# Design review of a nanobody against a DUF1330 domain-containing protein

The target is a DUF1330 domain-containing protein from Pseudomonadota.

Target sequence: MWIRSAFWTGNIKAGQEAAFRQGIDIEMIPGLQRLAGVRGAKALWPHRYEDKAPEHACIVLVEFDSVEAIEHMLASPERAALRKQALRLIEMFDGALTHIDCEVG

Starting nanobody: EVQLVESGGGLVQPGRSLTLSCAASGFLSSLDYVGWYRQAPGKQRELVAAIYDGETLYADSVKGRFTISRDNAKNSIYLQMNSLRPEDTALYYCAAKNVQVFRSGYWGQGTQVTVSS

Structure prediction before any mutation:
């Protein structure tokens, strides 16, 4: 099991909180779940930050069987449509978008 | 470290075309997001067009009339504006950032576009 995590670090722009959440939960997550090689996708909406944790506004987890499945998904034409959706979310966001690929222990 | 300078604005008649240019000083190729924004008097700044990692996004009001492009070799960002309307009158800003880096955004000072008879 491998998880590709996306970290939205920073703040959703004032007045766009509901639209950003809808863009993640309603558009991005179902789109990710339909990509070949994706075993699951979910959004995490942080409730509490402890220990000087980075202020992630949203974390997206995408599950794969292998690192090769991640690479195949990243190269796929179907991902390009989700990149356009990500651009809309980036416009609502004041911060950074970063990714970490992890093997589940 | 990156400075953005817009040019190409002016007074034009409705239906005409105009090309805006944005010259970057520095590492435009390291910035995966570029965009054009506009602000009319008394209104909030709004996105006109953006490129993120090869994908484009246009405001509904400009789709089919405006085209954004970037040329990393010339360190430049362009906005081709066709079929201009009075509603396109605004101060146009060039912007660029690295989406992976917090607070990496750069803005130009703006160039005025006025569309009137």
């Amino acid at each position: 099991m491998w998880i590709r995590s996306a970290f939205w670090t920073g703040n959703i722009k004032a007045g766009q909180e509901a639209a950003f959440r809808q863009g993640i939960d309603i558009e991005m997550i179902p789109g990710l779940q339909r990509l070949a090689g994706v075993r699951g996708a979910k959004a995490l909406w942080p409730h509490r930050y402890e220990d000087k944790a980075p202020e992630h506004a949203c974390i997206v987890l995408v599950e794969f069987d292998s690192v090769e499945a991640i690479e195949h998904m990243l190269a796929s034409p179907e991902r390009a449509a989700l990149r356009k959706q990500a651009l809309r979310l980036i416009e609502m966001f004041d911060g950074a978008l970063t990714h970490i690929d992890c093997e589940v222990g | 470290e990156v400075q953005l300078v817009e040019s190409g604005g002016g007074l034009v008649q409705p239906g005409r075309s105009l090309t805006l240019s944005c010259a970057a000083s520095g590492f435009l190729s390291s910035l995966d997001y570029v965009g054009w924004y506009r602000q009319a008097p008394g209104k909030q700044r709004e996105l006109v067009a953006a490129i993120y990692d090869g994908e484009t996004l246009y405001a509904d009001s400009v789709k089919g009339r405006f085209t954004i492009s970037r040329d990393n070799a010339k360190n430049s960002i362009y906005l081709q504006m066709n079929s201009l309307r009075p509603e396109d009158t605004a101060l146009y800003y060039c912007a660029a950032k690295n989406v992976q880096v917090f607070r990496s955004g750069y803005w130009g000072q703006g160039t005025q576009v006025t569309v009137s008879s």

All structures here are computed, so every effect on binding is a prediction rather than a measurement.

## CDR2 and the target helix

The first step changes A to W at position 50 and D to E at position 53 of the binder (numbering is sequential along each chain). A50 rests on target L87, while D53 meets target R83 through packing, a salt bridge and a backbone hydrogen bond. In this variant, predicted recognition of the target is far poorer than in the starting design, which remains the baseline. No reliable binding pose emerges. Tryptophan may be too large for the space beside L87, though its effect is not isolated.

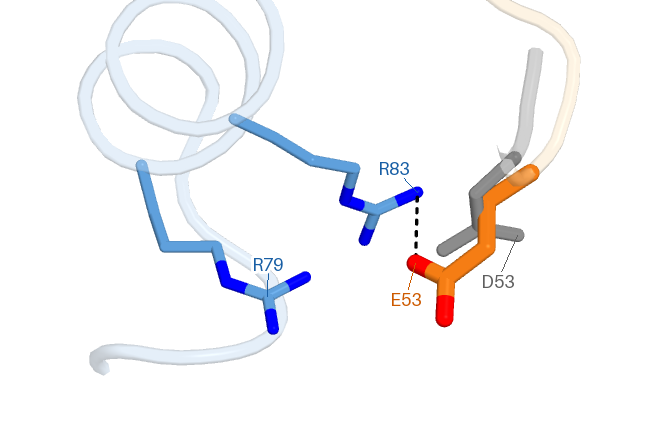
D to E at position 53, with the old side chain in gray, the new one in orange and target R79 and R83 in blue. Only one of the repeated predictions is pictured each time, with dashes for its possible hydrogen bonds; the text follows the consensus of the predictions, so the two can differ.

Next comes D to W at position 53 alone, replacing the salt-bridge partner of target R83. With W53 in place, the target is predicted to be engaged far worse than by the baseline. The complex cannot be modeled with confidence, which suggests that a large, uncharged ring is a poor substitute for an acid beside this arginine.

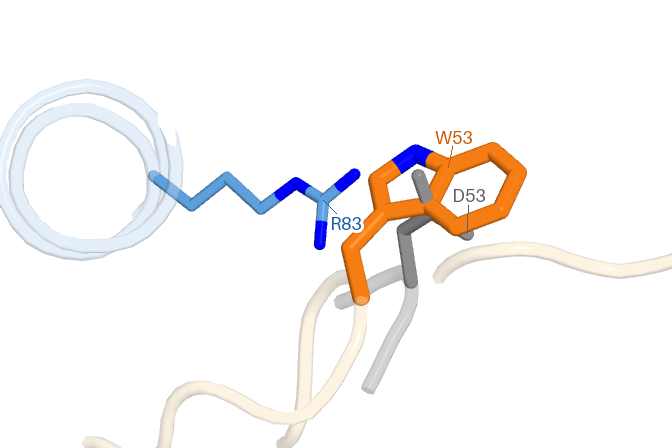
D to W at position 53, beside target R83.

The next step pairs Y to F at position 52 with T to I at position 56. Y52 lies against target R83, L87 and I90, and T56 makes a backbone hydrogen bond to target K84. The pair yields a far looser predicted binder than the baseline, with no dependable pose. Each substitution removes a hydroxyl, and either could be responsible.

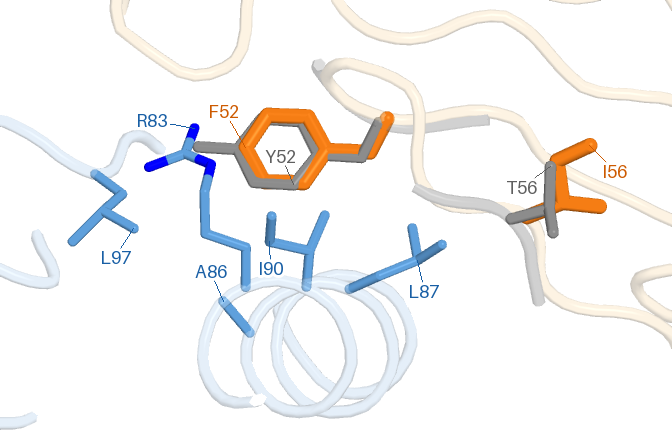
Y to F at position 52 and T to I at position 56, with target R83, L87 and I90.

Y to Q at position 52 is then combined with L to V at position 57. Both original residues touch target L87, and L57 also reaches target R88. In this variant, predicted recognition falls far below the baseline, and the binder's placement is uncertain. The smaller side chains may cover too little of the helix's nonpolar surface.

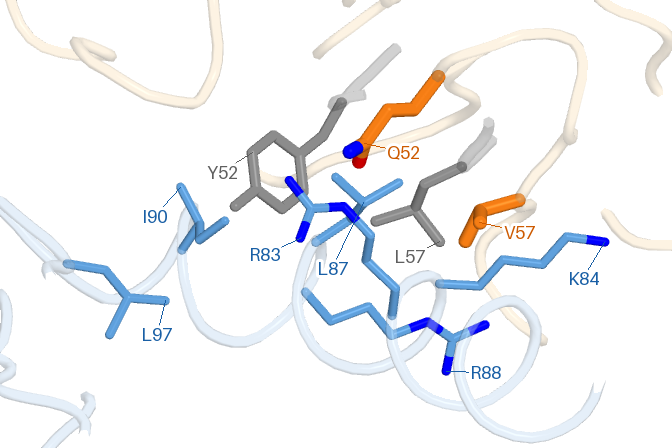
Y to Q at position 52 and L to V at position 57, with target R83, L87, R88 and I90.

## CDR3 and CDR2 across the strand and helix

F to L at position 102 replaces a ring that sits against target G10 and G95. With L102 in place, modeled engagement is better than the baseline's, and the substitution is carried forward. Leucine contacts target T9, G95 and A96, while binder D53 loses its backbone hydrogen bond to target R83. A branched aliphatic side chain may fit this strand surface better than a flat ring.

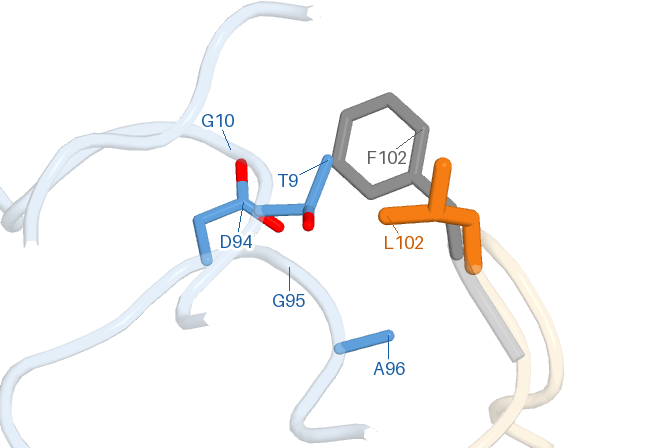
F to L at position 102, with target T9, G10, G95 and A96.

The following step makes I to P at position 51 and V to W at position 99. I51 has no consistent target contact, whereas V99 touches target I90 and shares a main-chain hydrogen bond with target L97. Together they yield a far looser predicted binder than the baseline, without a credible pose. Proline could distort the backbone leading into CDR2, or tryptophan could crowd the pairing with L97.

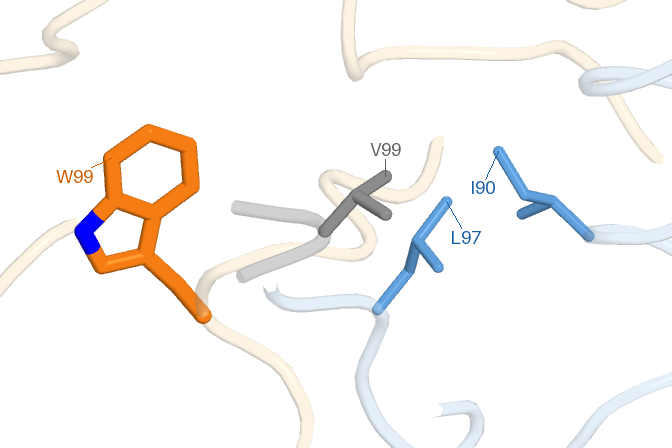
V to W at position 99, overlaid on the earlier design's pose, with target I90 and L97.

Y to Q at position 52 returns, now with L to F at position 57. In the baseline, Y52 contacts target L87 and I90, and L57 contacts target L87 and R88. Computed recognition in this variant is far poorer, and no pose is well supported. Both variants containing Q52 fare alike, which casts suspicion on glutamine, but both also give up L57.

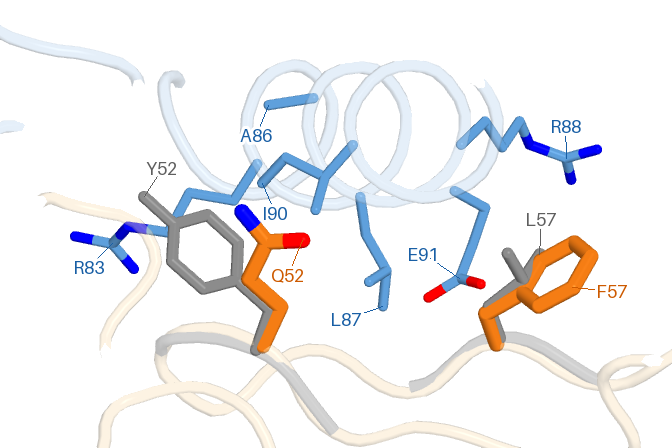
Y to Q at position 52 and L to F at position 57, overlaid on the earlier design's pose, with target L87, R88 and I90.

K to R at position 97 comes with Q to R at position 100. K97 only grazes target I90 and F93, as Q100 does target A96, L97 and T98. With both arginines in place, the target is predicted to be engaged about as well as by the baseline, which is kept. R97 gains a hydrogen bond to the backbone of target G95, while R100 stays peripheral. The new bond may only repay the cost of displacing water.

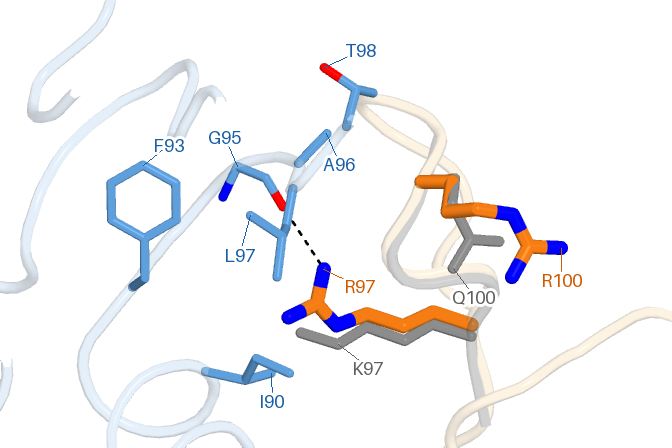
K to R at position 97 and Q to R at position 100, with target I90, F93 and G95 through T98.

Back in CDR2, the substitutions are Y to R at position 52 and D to E at position 53. Y52 covers target L87 and I90, and D53 lies against target R83 in a salt bridge. The pair yields a tighter predicted binder and becomes the baseline. R52 retains the I90 contact, E53 only brushes R83, and binder Y33 stops packing against target E91. These sparser contacts do not explain the gain.

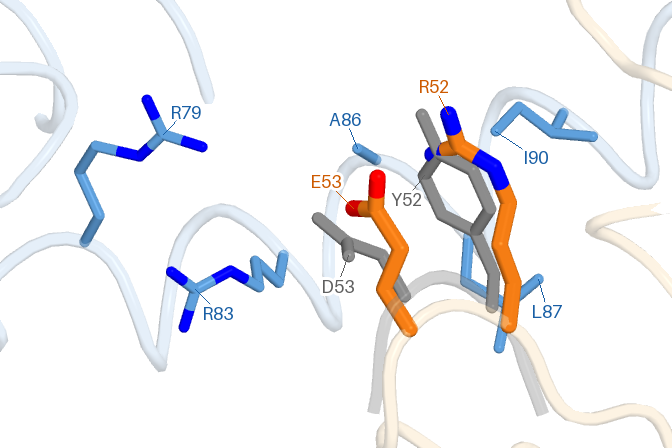
Y to R at position 52 and D to E at position 53, with target R83, L87 and I90.

The next step makes R to Y at position 52 and Q to R at position 100. R52 leans on target I90, and Q100 skims the target strand. In this variant, predicted recognition is roughly equal to the baseline's, so neither substitution is adopted. Y52 spans target R83, L87 and I90, while R100 makes little contact. Arginine therefore seems dispensable at position 52, although R100 could mask a difference.

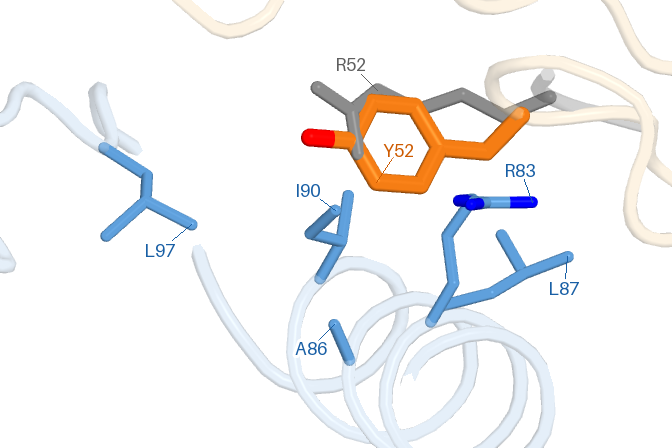
R to Y at position 52, with target R83, L87 and I90.

K to R at position 97 and Q to R at position 100 are now applied to the baseline carrying R52 and E53. K97 still sits loosely by target I90 and F93, and Q100 by target A96 through T98. With the pair in place, modeled engagement is far worse, and no trustworthy pose is found. The same pair is neutral alongside Y52 and D53, so its effect appears to depend on CDR2.

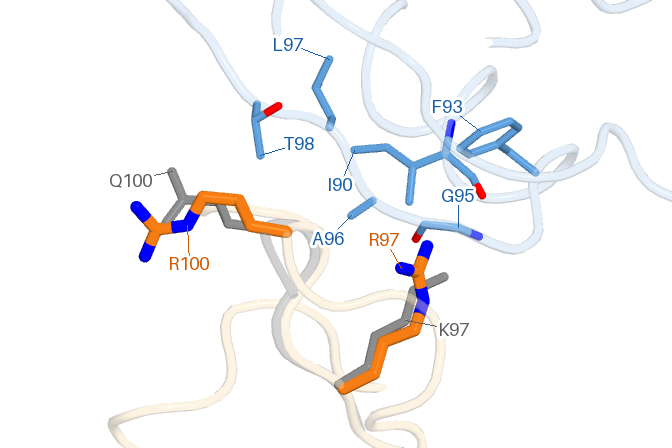
K to R at position 97 and Q to R at position 100, overlaid on the earlier design's pose, with target I90, F93 and G95 through T98.

R to M at position 52 and V to L at position 99 alter two residues that touch target I90, with V99 also bonded to the backbone of target L97. They yield a far looser predicted binder than the baseline. Yet L99 keeps both interactions, and M52 reaches target R83, L87 and I90. Binder A50, E53 and Q100 also gain contacts with target L87, R83 and T98, respectively. The contacts leave this loss unexplained.

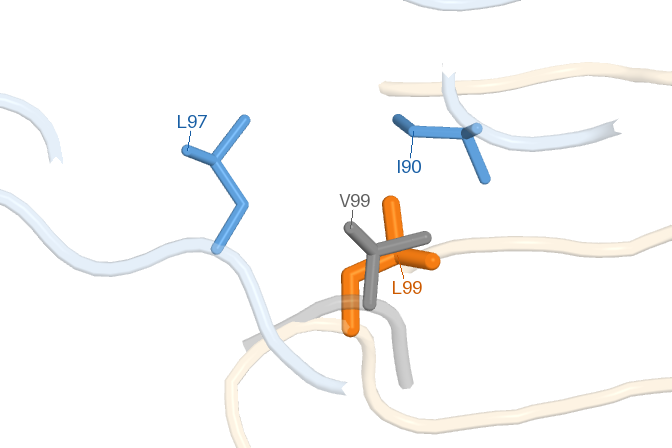
V to L at position 99, with target I90 and L97.

K to R at position 97 is then made alone, at the lysine lightly touching target I90 and F93. In this variant, predicted recognition is far poorer than in the baseline, and the pose is unresolved. R97 is thus enough to cause the loss without R100. Since binder R52 also lies by target I90, the two arginines may crowd or repel each other, which would fit the tolerance of R97 alongside Y52.

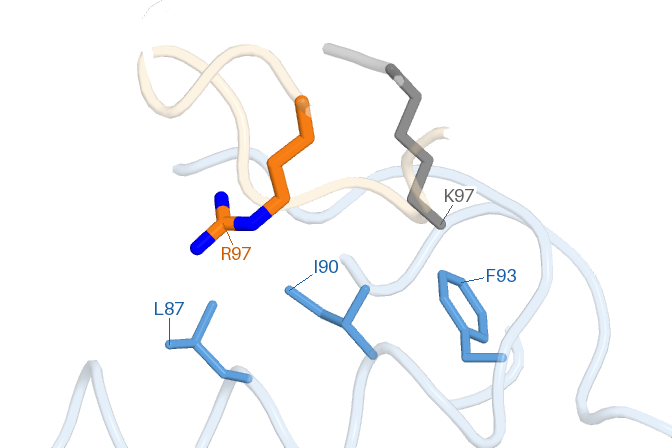
K to R at position 97, with target L87, I90 and F93.

## CDR1, CDR2 and CDR3 around target I90

Y to V at position 33 removes a ring that rests on target L87 and I90 and hydrogen-bonds to target E91. With V33 in place, the target is predicted to be engaged worse than by the baseline. Valine hardly reaches those three residues. Binder A50 now touches E91, binder R52 meets L87 but approaches the like charge of target R83, and binder T56 loses its bond to target K84. Tyrosine probably supplies both the reach and the hydroxyl that seat the helix.

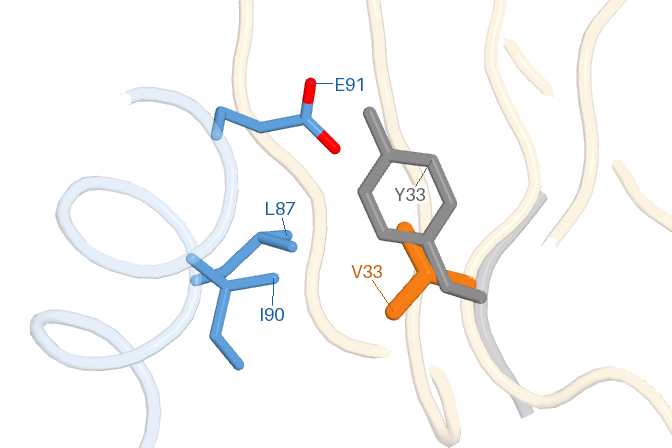
Y to V at position 33, with target L87, I90 and E91.

R to G at position 52 and V to T at position 99 again replace two side chains lying against target I90. Applied to the baseline, they yield a far looser predicted binder with no convincing pose. Glycine removes a side chain and threonine adds polarity, so either may weaken the nonpolar cover over I90.

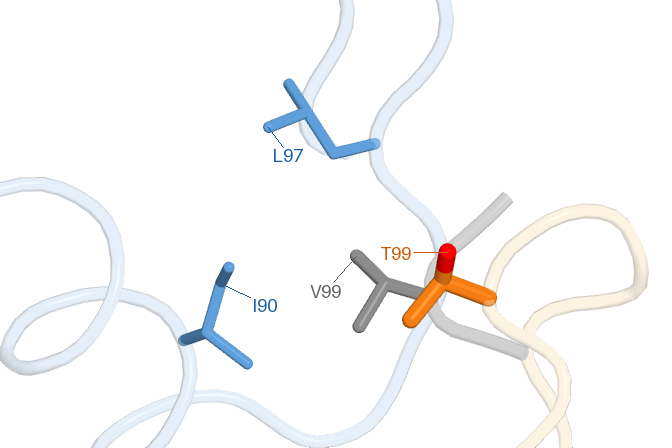
V to T at position 99, overlaid on the earlier design's pose, with target I90 and L97.

R to F at position 52 is paired with T to I at position 56, changing the residues that contact target I90 and hydrogen-bond to target K84, respectively. In this variant, computed recognition is poorer than in the baseline. F52 covers target L87 and I90, and binder Y33 regains packing against target E91, but I56 only skirts K84 and L87. The lost hydrogen bond is a plausible cause, though F52 and I56 are never tested apart.

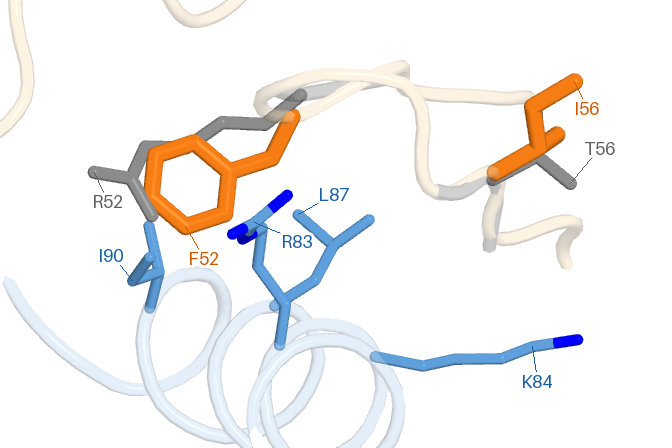
R to F at position 52 and T to I at position 56, with target K84, L87 and I90.

## The CDR3 rim

Q to R at position 100 is combined with R to E at position 103. Q100 makes glancing contact with target A96, L97 and T98, and R103 has no lasting target contact. With both in place, modeled engagement is better than the baseline's, and the pair is kept. R100 remains marginal and E103 has no steady partner, but binder Y33 gains packing against target E91, and binder E53 gains packing and a backbone hydrogen bond with target R83. The benefit may be indirect, through loop shape or charge balance.

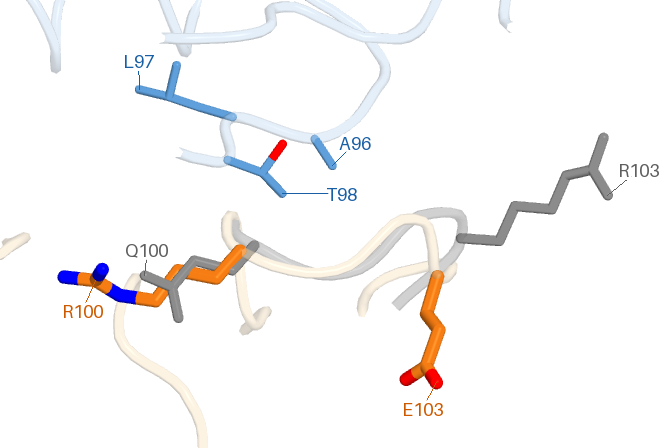
Q to R at position 100 and R to E at position 103, with target A96, L97 and T98.

## The whole interface

The best design carries R52, E53, R100, L102 and E103. It is predicted to bind far better than the starting nanobody, with moderate confidence in the modeled interface.

Final nanobody: EVQLVESGGGLVQPGRSLTLSCAASGFLSSLDYVGWYRQAPGKQRELVAAIREGETLYADSVKGRFTISRDNAKNSIYLQMNSLRPEDTALYYCAAKNVRVLESGYWGQGTQVTVSS

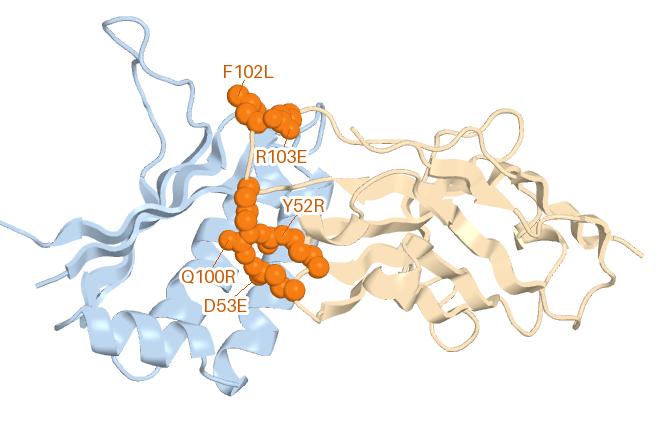
The final complex, with the target in pale blue, the binder in pale orange and the side chains that differ from the start as orange spheres.

The predictions favor a binder that covers target L87 and I90 and meets the charged residues around them. Binder Y33 does both, and framework Y37 and L47 join it at target E91. In CDR2, the favored design has acids at positions 53 and 55 beside target R83, T56 bonded to target K84, and a nonpolar L57 over target L87 and R88. Position 52 accepts arginine or tyrosine, both able to pack while carrying a polar tip.

Along the target strand, the models favor a compact V99, paired by its backbone with target L97, and leucine over phenylalanine at position 102. R100 and E103 are supported as a pair.

The predictions argue against tryptophan at position 53, valine at position 33, and arginine at position 97 alongside R52 and E53. Replacements at positions 50, 51, 56, 57 and 99, and F, Q, M or G at position 52, also fare poorly, but only in double substitutions, so their individual costs remain uncertain.